# Editing a nanobody against a bacterial DUF4258 protein

How does a binder grip a surface where oily strand residues lie beside polar and acidic loops? It has to cover the hydrocarbon without stranding charges or hydrogen-bonding groups. That is the problem posed by this site on a bacterial DUF4258 domain-containing protein.

Target: MRLLHDYQGVPIRLTDERLNHILEHPEMVGLEGVIGETLSQPETVLGSISDPDAHLYYRLYTATLVGEKYLCVVVKFGQEDAFVVTA

Starting nanobody: QVQLVESGGGLVQAGASLRLSCAASGSFSGTLILSVGWYRQAPGKQRELVAAIISYDGSTNYADSVKGRFTISRDRAKNMVYLQMNSLKPEDTAVYYCNFDLVRRVQRYNSWGQGTQVTVSS

Computed backbone of the complex, before any changes:
């Protein structure tokens, strides 16, 4: 289990189970490292319309196999912890 | 919006004990509690951390000056935070503030109570 921090210093858990699931279908090289970067240095953070406890962290990446692409890291905020759901 | 109300302060002799309580009320909807704790501020000094509980792992942090004498605890069901203060010293004299470190609507912020005075006479 990894403990990441967002741009405000909020601790966000990334479990090995979730990371392994995310890496099963990677969209870019180094996805594990860019999750942490997106949380710490997002271009924008939005609340999910469909799930008010989910926050969406976006960062643009220009050196992907398909050119420019936004990475969106989805974080679920419970009352006493936060954790990565998908990327 | 979260509101915090402290109680349990007072004037006591050195060596005595006090128990501070912090009642948290209001809406916690959509609110992540990162930590809860107690700070204090003596006249002419900066506010300093006394004790905190970190929500994600339950770990506790204490100022060196209070270790072994003060104990922080929390009742999550009642949204109460307590500070048991034993073996009080004149240097513990201060206004004690309850603090919740929160995230709501993607913003991190601190909520503070009004404070409760603790005065320890020699």
């Amino acid at each position: 289990m990894r403990l990441l921090h967002d741009y405000q210093g909020v601790p966000i858990r990334l479990t090995d189970e979730r990371l392994n699931h995310i890496l099963e279908h990677p969209e870019m090289v180094g996805l594990e490292g860019v999750i942490g970067e997106t949380l710490s240095q997002p271009e924008t953070v939005l609340g999910s319309i469909s799930d008010p406890d989910a926050h969406l962290y976006y960062r643009l990446y220009t050196a992907t196999l398909v050119g420019e692409k936004y990475l969106c890291v989805v974080v679920k905020f419970g009352q006493e912890d936060a954790f990565v759901v998908t990327a | 919006q979260v509101q915090l109300v402290e109680s349990g302060g007072g004037l006591v002799q050195a060596g005595a004990s006090l128990r501070l309580s912090c009642a948290a009320s209001g809406s916690f909807s959509g609110t992540l509690i990162l930590s809860v704790g107690w700070y204090r501020q003596a006249p002419g000094k900066q506010r300093e951390l006394v004790a905190a509980i970190i929500s994600y792992d339950g770990s506790t942090n204490y100022a060196d000056s209070v270790k072994g004498r003060f104990t922080i605890s929390r009742d999550r069901a009642k949204n109460m935070v307590y500070l048991q203060m034993n073996s009080l010293k004149p240097e513990d004299t201060a206004v004690y503030y309850c603090n919740f470190d929160l995230v709501r609507r993607v913003q991190r912020y601190n909520s503070w109570g009004q404070g409760t005075q603790v005065t320890v006479s020699s």

Nobody has measured binding here: every structure and outcome is a computer prediction. Numbering is sequential along each chain, with no antibody scheme.

The nanobody begins with CDR1 against target Phe77, the Gln79–Asp81 stretch, Val10 and Pro11. CDR2 meets target Leu3, Pro11 and Glu80, while CDR3 reaches around Gln8 and Val45. Each candidate edits the running best, initially this design.

## F28Y/I33V/V103P

Q: Is F28Y/I33V/V103P worth synthesizing for tighter binding?

A: No, predicted binding is far worse, and no reliable pose emerges. In CDR1, Phe28 only grazes target Gln79, while Ile33 packs against it and pairs with its backbone. Proline may distort CDR3 where Val103 covers target Val10 and Phe77.

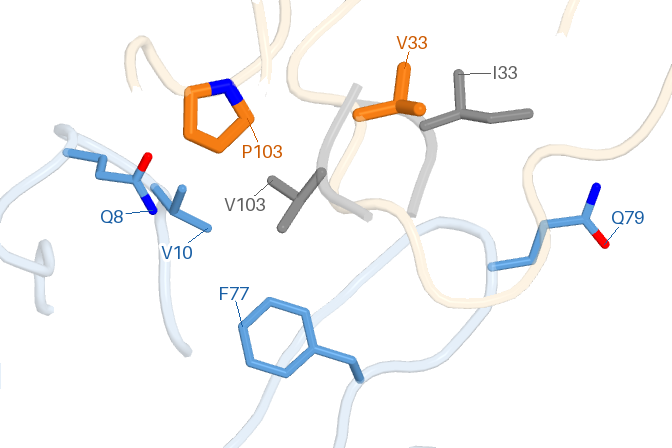
V103P and I33V overlaid on the earlier pose near target Val10, Phe77 and Gln79, with old side chains gray, new ones orange and target residues blue. In every panel, a dashed line is a polar contact in that particular model; the text follows the consensus of the predictions, so the two can differ.

## G30Y/R108H

Q: Does G30Y/R108H enhance affinity over the running best?

A: No, predicted affinity is greatly diminished, with docking uncertain. CDR1's Gly30 skims target Asp53, and CDR3's Arg108 hydrogen-bonds to the backbone of target Gln8 and Gly9. Histidine may lack that reach.

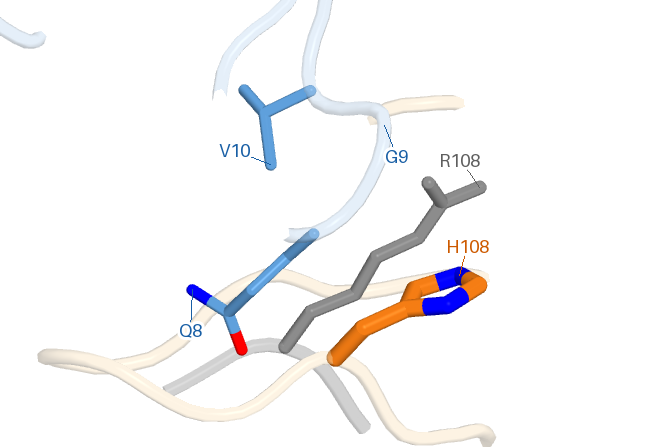
R108H overlaid on the earlier pose near target Gln8, Gly9 and Val10.

## T60I/R104K

Q: Is T60I/R104K tolerated without loss of affinity?

A: Yes, predicted affinity is about unchanged. Neither position, in CDR2 and CDR3 respectively, makes lasting target contact before or after. The starting design stays.

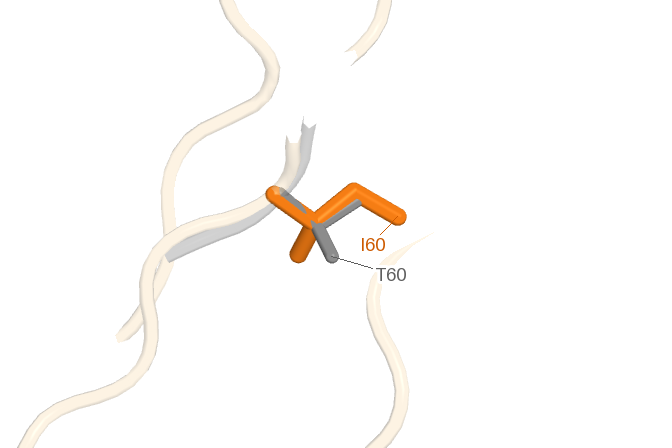
T60I, with no target residue close enough to draw.

## L32K/V106R

Q: How does L32K/V106R compare with the running best?

A: It falls far short in predicted affinity and finds no dependable pose. Binder Leu32 lies against target Phe77 and the adjoining loop, and Val106 against target Val45 and His55. Burying charges in these partly oily spots is probably costly.

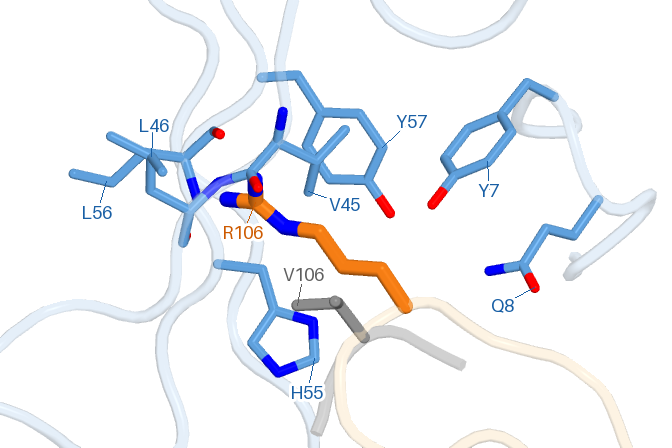
V106R overlaid on the earlier pose near target Val45, Leu46 and His55.

## L32F/S55A/V106G

Q: Is L32F/S55A/V106G worth making?

A: No, it is predicted to bind worse, with its placement unresolved. Phenylalanine adds bulk near target Phe77, and alanine removes a CDR2 hydroxyl beside target Glu80. Glycine leaves nothing to pack against target Val45, a plausible cost.

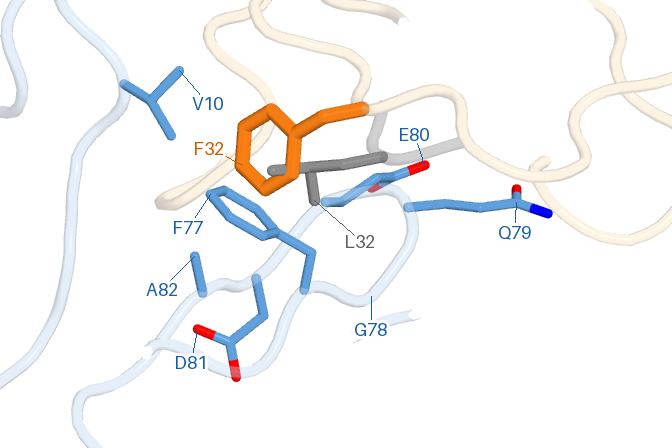
L32F near target Phe77, Glu80 and Asp81.

## Y56D/V106E/R108L

Q: Does Y56D/V106E/R108L show enhanced affinity?

A: No, modelled affinity is diminished and the pose is doubtful. Acids replace CDR2's Tyr56, which covers target Leu3 and Pro11, and CDR3's Val106, both likely poor matches for hydrocarbon. Leucine also lacks Arg108's side-chain hydrogen-bond donors.

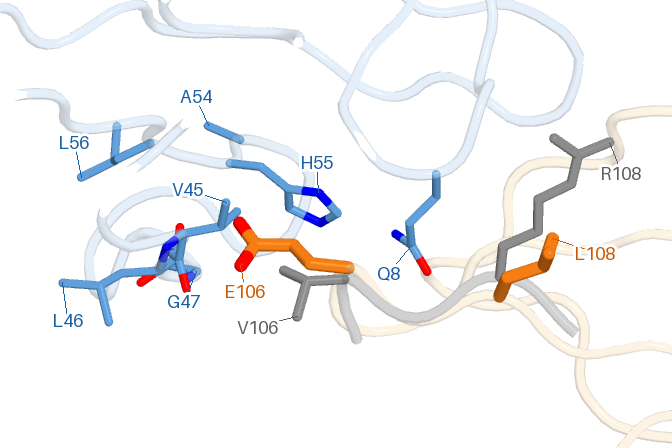
V106E and R108L overlaid on the earlier pose near target Gln8, Val45 and His55.

## I33G/Q107H

Q: Does affinity survive I33G/Q107H?

A: No, much is predicted to be lost, along with any clear pose. CDR3's Gln107 only brushes target Gln8. Glycine removes Ile33's packing against target Gln79 and may loosen their backbone pairing.

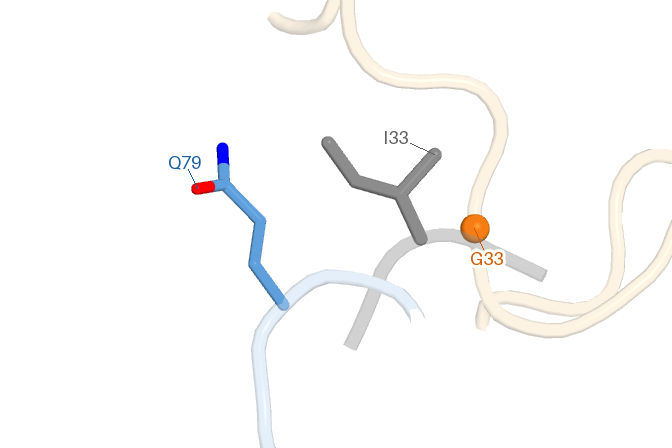
I33G near target Gln79.

## Y56F/V106G/Q107R

Q: Where does Y56F/V106G/Q107R stand against the running best?

A: It falls short in predicted affinity, without a trustworthy pose. Binder position 56 keeps its ring, and position 107 gains a charge near target Gln8. Stripping Val106's side chain is again a suspect, though never tested alone.

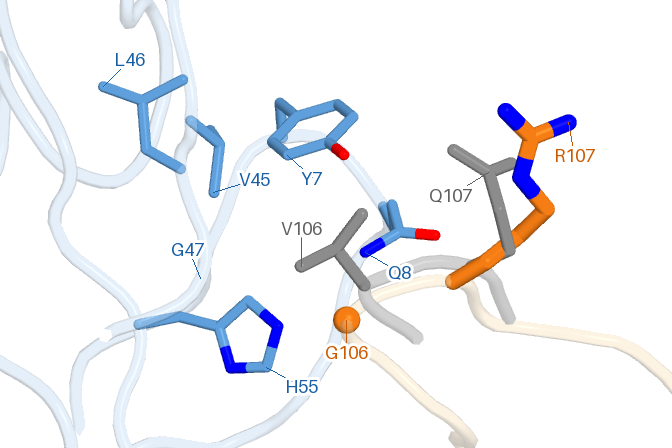
V106G and Q107R near target Gln8, Val45 and His55.

## G30R/V106L

Q: Is G30R/V106L worth synthesizing?

A: Likely yes, as predicted binding improves. Binder Arg30 now rests on target Pro52. Leu106 keeps valine's contacts with target Val45 and His55 and adds Leu46, suggesting that the longer side chain fills this patch better. Its backbone still bonds to target Gln8, though no longer to Tyr7, and binder Ile33 loses its packing on Gln79. The two edits share the credit and are carried forward.

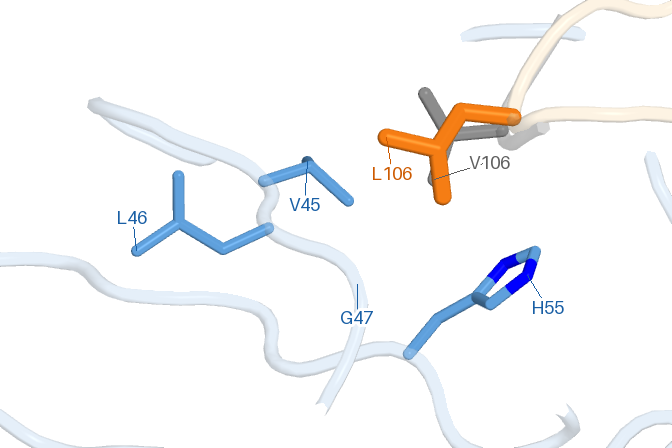
V106L near target Val45, Leu46 and His55.

## L34F/Y56W/Q107F

Q: Does L34F/Y56W/Q107F raise affinity over the new running best?

A: No, computed affinity drops sharply, and the docking is unclear. All three side chains grow. Phenylalanine may crowd the spot where CDR1's Leu34 meets target Val10 and Pro11, but this candidate cannot separate that from the other edits.

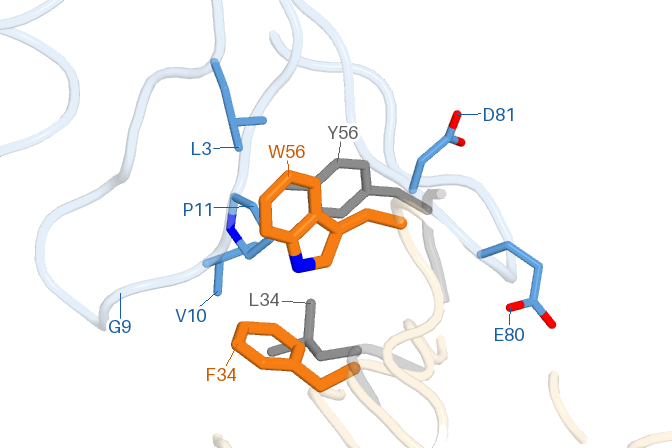
Y56W and L34F near target Leu3, Val10 and Pro11.

## L32F/I33F

Q: Is L32F/I33F tolerated?

A: No, predicted affinity falls. Binder Phe32 gains target Val10 and Ala82 while losing Gln79, which Phe33 now packs against. However, binder Val103 loses target Val10 and Phe77. The added CDR1 bulk may be displacing CDR3 from this shared patch.

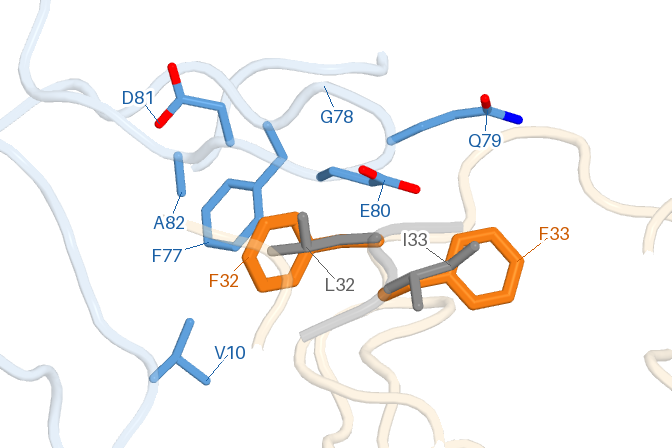
L32F and I33F near target Val10, Phe77 and Gln79.

## S55A/Y56F/V103L

Q: How does S55A/Y56F/V103L measure up?

A: It trails the running best in predicted affinity. Binder Ala55 and Leu103 keep their predecessors' contacts, while Phe56 gains target Arg13 but loses the backbone bond to Glu80. Binder Leu34 also leaves target Pro11, and Arg108 leaves Val10. These conservative edits seem to shift the wider fit.

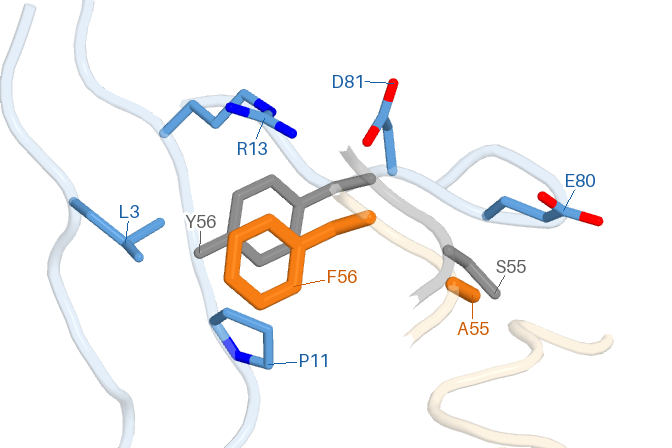
Y56F and S55A near target Pro11, Arg13 and Glu80.

## R30G/D101E

Q: Would R30G/D101E be worth making?

A: No, binding is expected to be far worse, and no pose is convincing. Glycine gives up Arg30's packing on target Pro52. CDR3's Asp101 has no stable target contact, so any effect there is probably indirect.

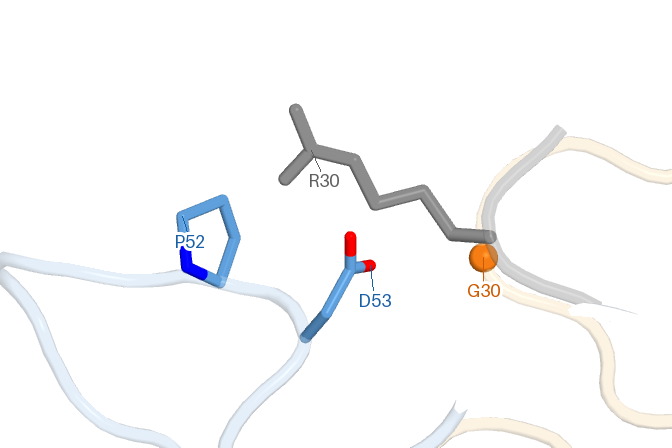
R30G overlaid on the earlier pose near target Pro52 and Asp53.

## R30G/S35D/L106P

Q: Does R30G/S35D/L106P enhance affinity?

A: No, predicted affinity is much diminished, with placement uncertain. Arg30 is removed again, and CDR1 gains an acid at a position without lasting target contact. Proline, short and lacking a backbone NH, probably cannot reproduce Leu106's packing and its bond to target Gln8.

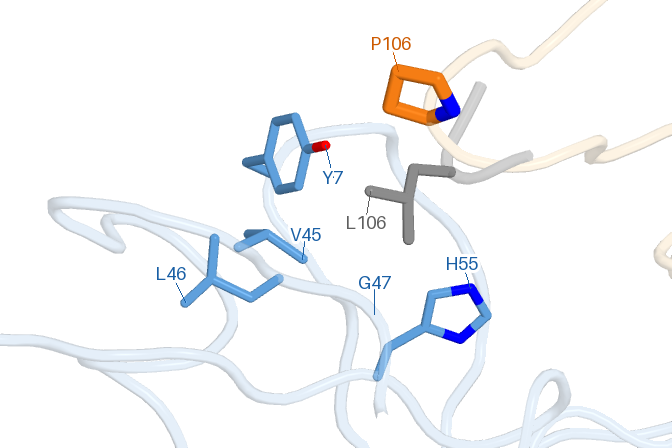
L106P near target Val45, Leu46 and His55.

## L34V/Y56W/Q107E

Q: Is L34V/Y56W/Q107E tolerated without losing affinity?

A: Yes, and predicted affinity even improves. Binder Trp56 keeps tyrosine's contacts and spreads onto target Met1 and Arg13. Val34 retains only target Pro11, and Glu107 still just brushes Gln8. Binder Ser55 gains a hydrogen bond to target Glu80, while Arg76 stops packing on Glu80 and Leu32 on Gln79.

Tryptophan fared badly alongside Phe34 and Phe107, so its value may depend on smaller companions. All three edits are carried forward.

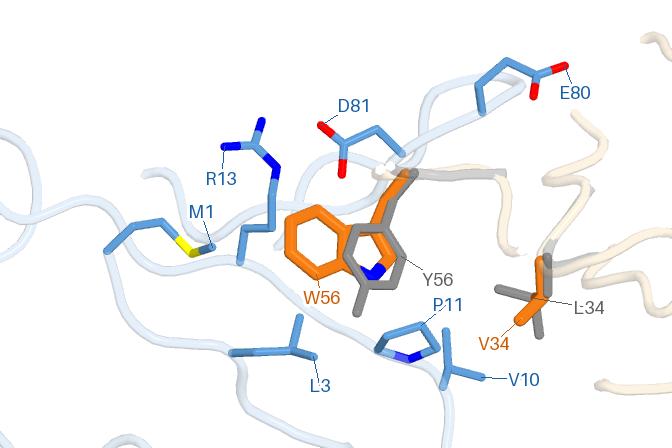
Y56W and L34V near target Met1, Leu3, Pro11 and Arg13.

## L32V/S55T/L106M

Q: How does L32V/S55T/L106M compare with this running best?

A: It falls far short in the prediction and lacks a credible pose. Valine shortens the side chain facing target Phe77, threonine adds a branch beside Glu80, and methionine brings flexibility near Val45. Shape may matter even when polarity is preserved.

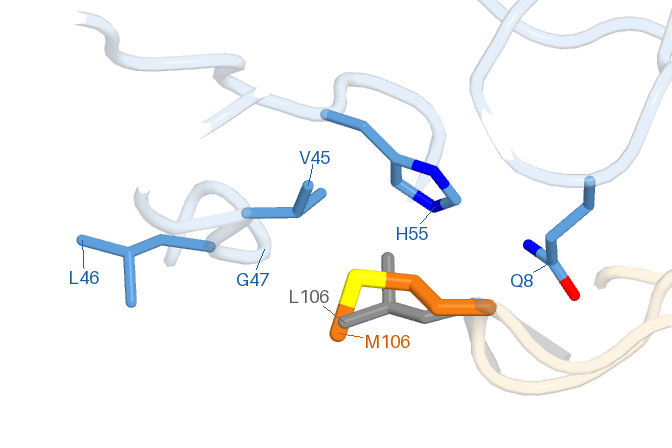
L106M near target Val45, Leu46 and His55.

## L32G/V34I

Q: Is L32G/V34I worth synthesizing?

A: No, modelled binding is far worse and the pose is unsettled. Isoleucine adds one carbon near target Pro11. The likelier cost is glycine, which removes the side chain covering target Phe77, Glu80 and Asp81.

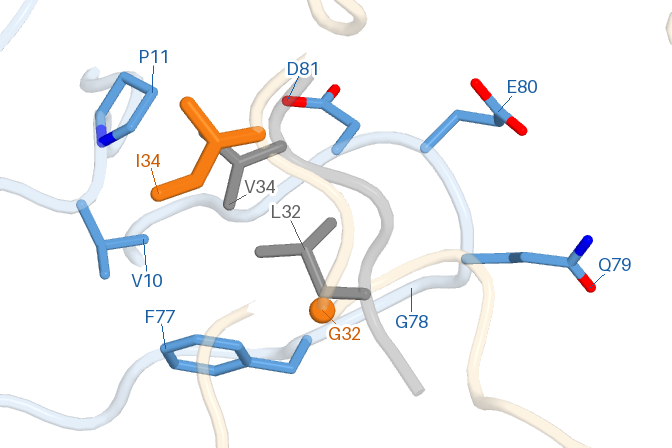
L32G and V34I overlaid on the earlier pose near target Pro11, Phe77 and Asp81.

## R30T/W56Y/R108H

Q: Does R30T/W56Y/R108H improve on the running best's affinity?

A: No, predicted affinity falls steeply, with no dependable docking. Three contacting side chains shrink at once: Arg30 on target Pro52, Trp56 across Met1, Leu3, Pro11 and Arg13, and Arg108 along Gln8 to Val10. Lost reach could matter at any of them.

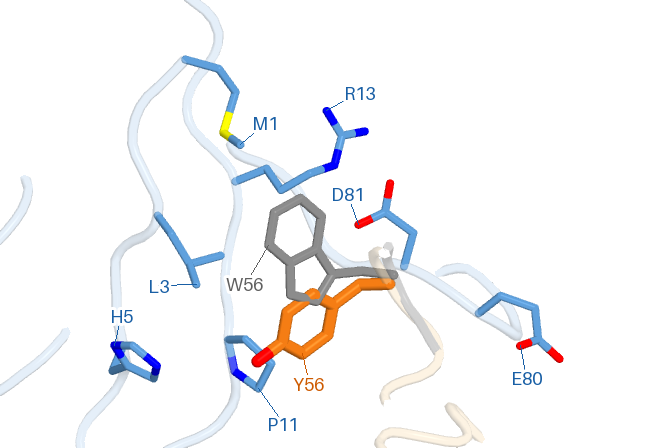
W56Y overlaid on the earlier pose near target Met1, Leu3, Pro11 and Arg13.

## S29R/L32H/V34I

Q: Is S29R/L32H/V34I tolerated?

A: Yes, and predicted affinity rises. Binder His32 keeps leucine's packing, adds target Ala82 and hydrogen-bonds to the backbone of Gly78. A polar ring seems to suit this border between oily and acidic surface. Ile34 regains target Val10, while position 29 in CDR1 still makes no lasting contact. Binder Trp56 trades target Pro11 for Asp81, and Ser55 loses its hydrogen bond to Glu80. All three edits are kept, with none individually proven.

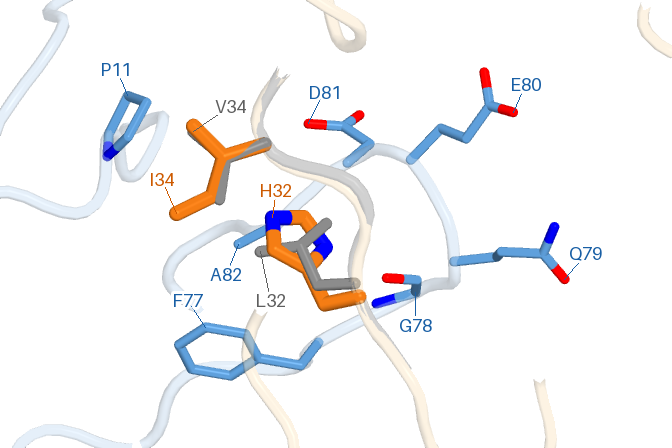
L32H and V34I near target Pro11, Phe77, Gly78 and Ala82.

## What this target wants

The best design overall carries S29R/G30R/L32H/L34I/Y56W/V106L/Q107E. It is predicted to bind far better than the start, with a confidently modelled interface.

Final nanobody: QVQLVESGGGLVQAGASLRLSCAASGSFRRTHIISVGWYRQAPGKQRELVAAIISWDGSTNYADSVKGRFTISRDRAKNMVYLQMNSLKPEDTAVYYCNFDLVRRLERYNSWGQGTQVTVSS

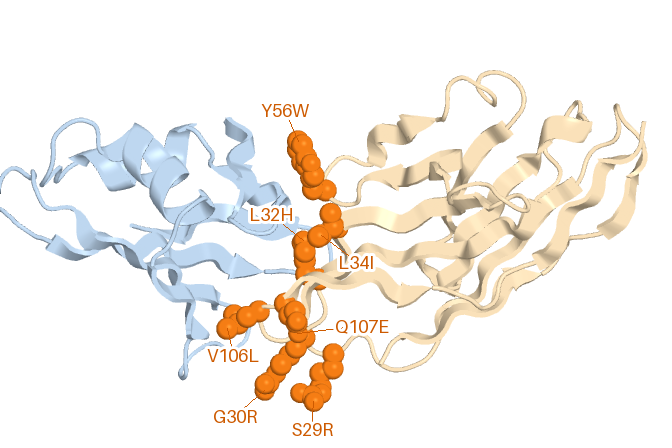
The final complex, with the target pale blue, the binder pale orange and side chains that differ from the start as orange spheres.

Because edits came in groups, these preferences are inferences. The predictions favor medium aliphatic side chains over the target's oily patches: binder Ile34 on Val10 and Pro11, Val103 on Val10 and Phe77, and Leu106 on Val45, Leu46 and His55. They favor a broad ring at binder position 56, covering target Met1, Leu3 and Arg13, and a hydrogen-bonding ring, histidine, at 32.

Arginines supply reach and polar contacts. Binder Arg30 rests on target Pro52, Arg108 bonds to the backbone of Gln8 and Gly9, and framework Arg74 and Arg76 keep their salt bridges to Glu80 from the starting design. Binder Ile33 and Trp56 pair their backbones with target Gln79 and Glu80, respectively, and Ser55 packs on Glu80.

The predictions disfavor candidates with glycine at binder positions 32, 33 or 106, proline at 103 or 106, charges at 32 or 106, phenylalanine at 32 to 34, or a replacement for Arg30 or Arg108.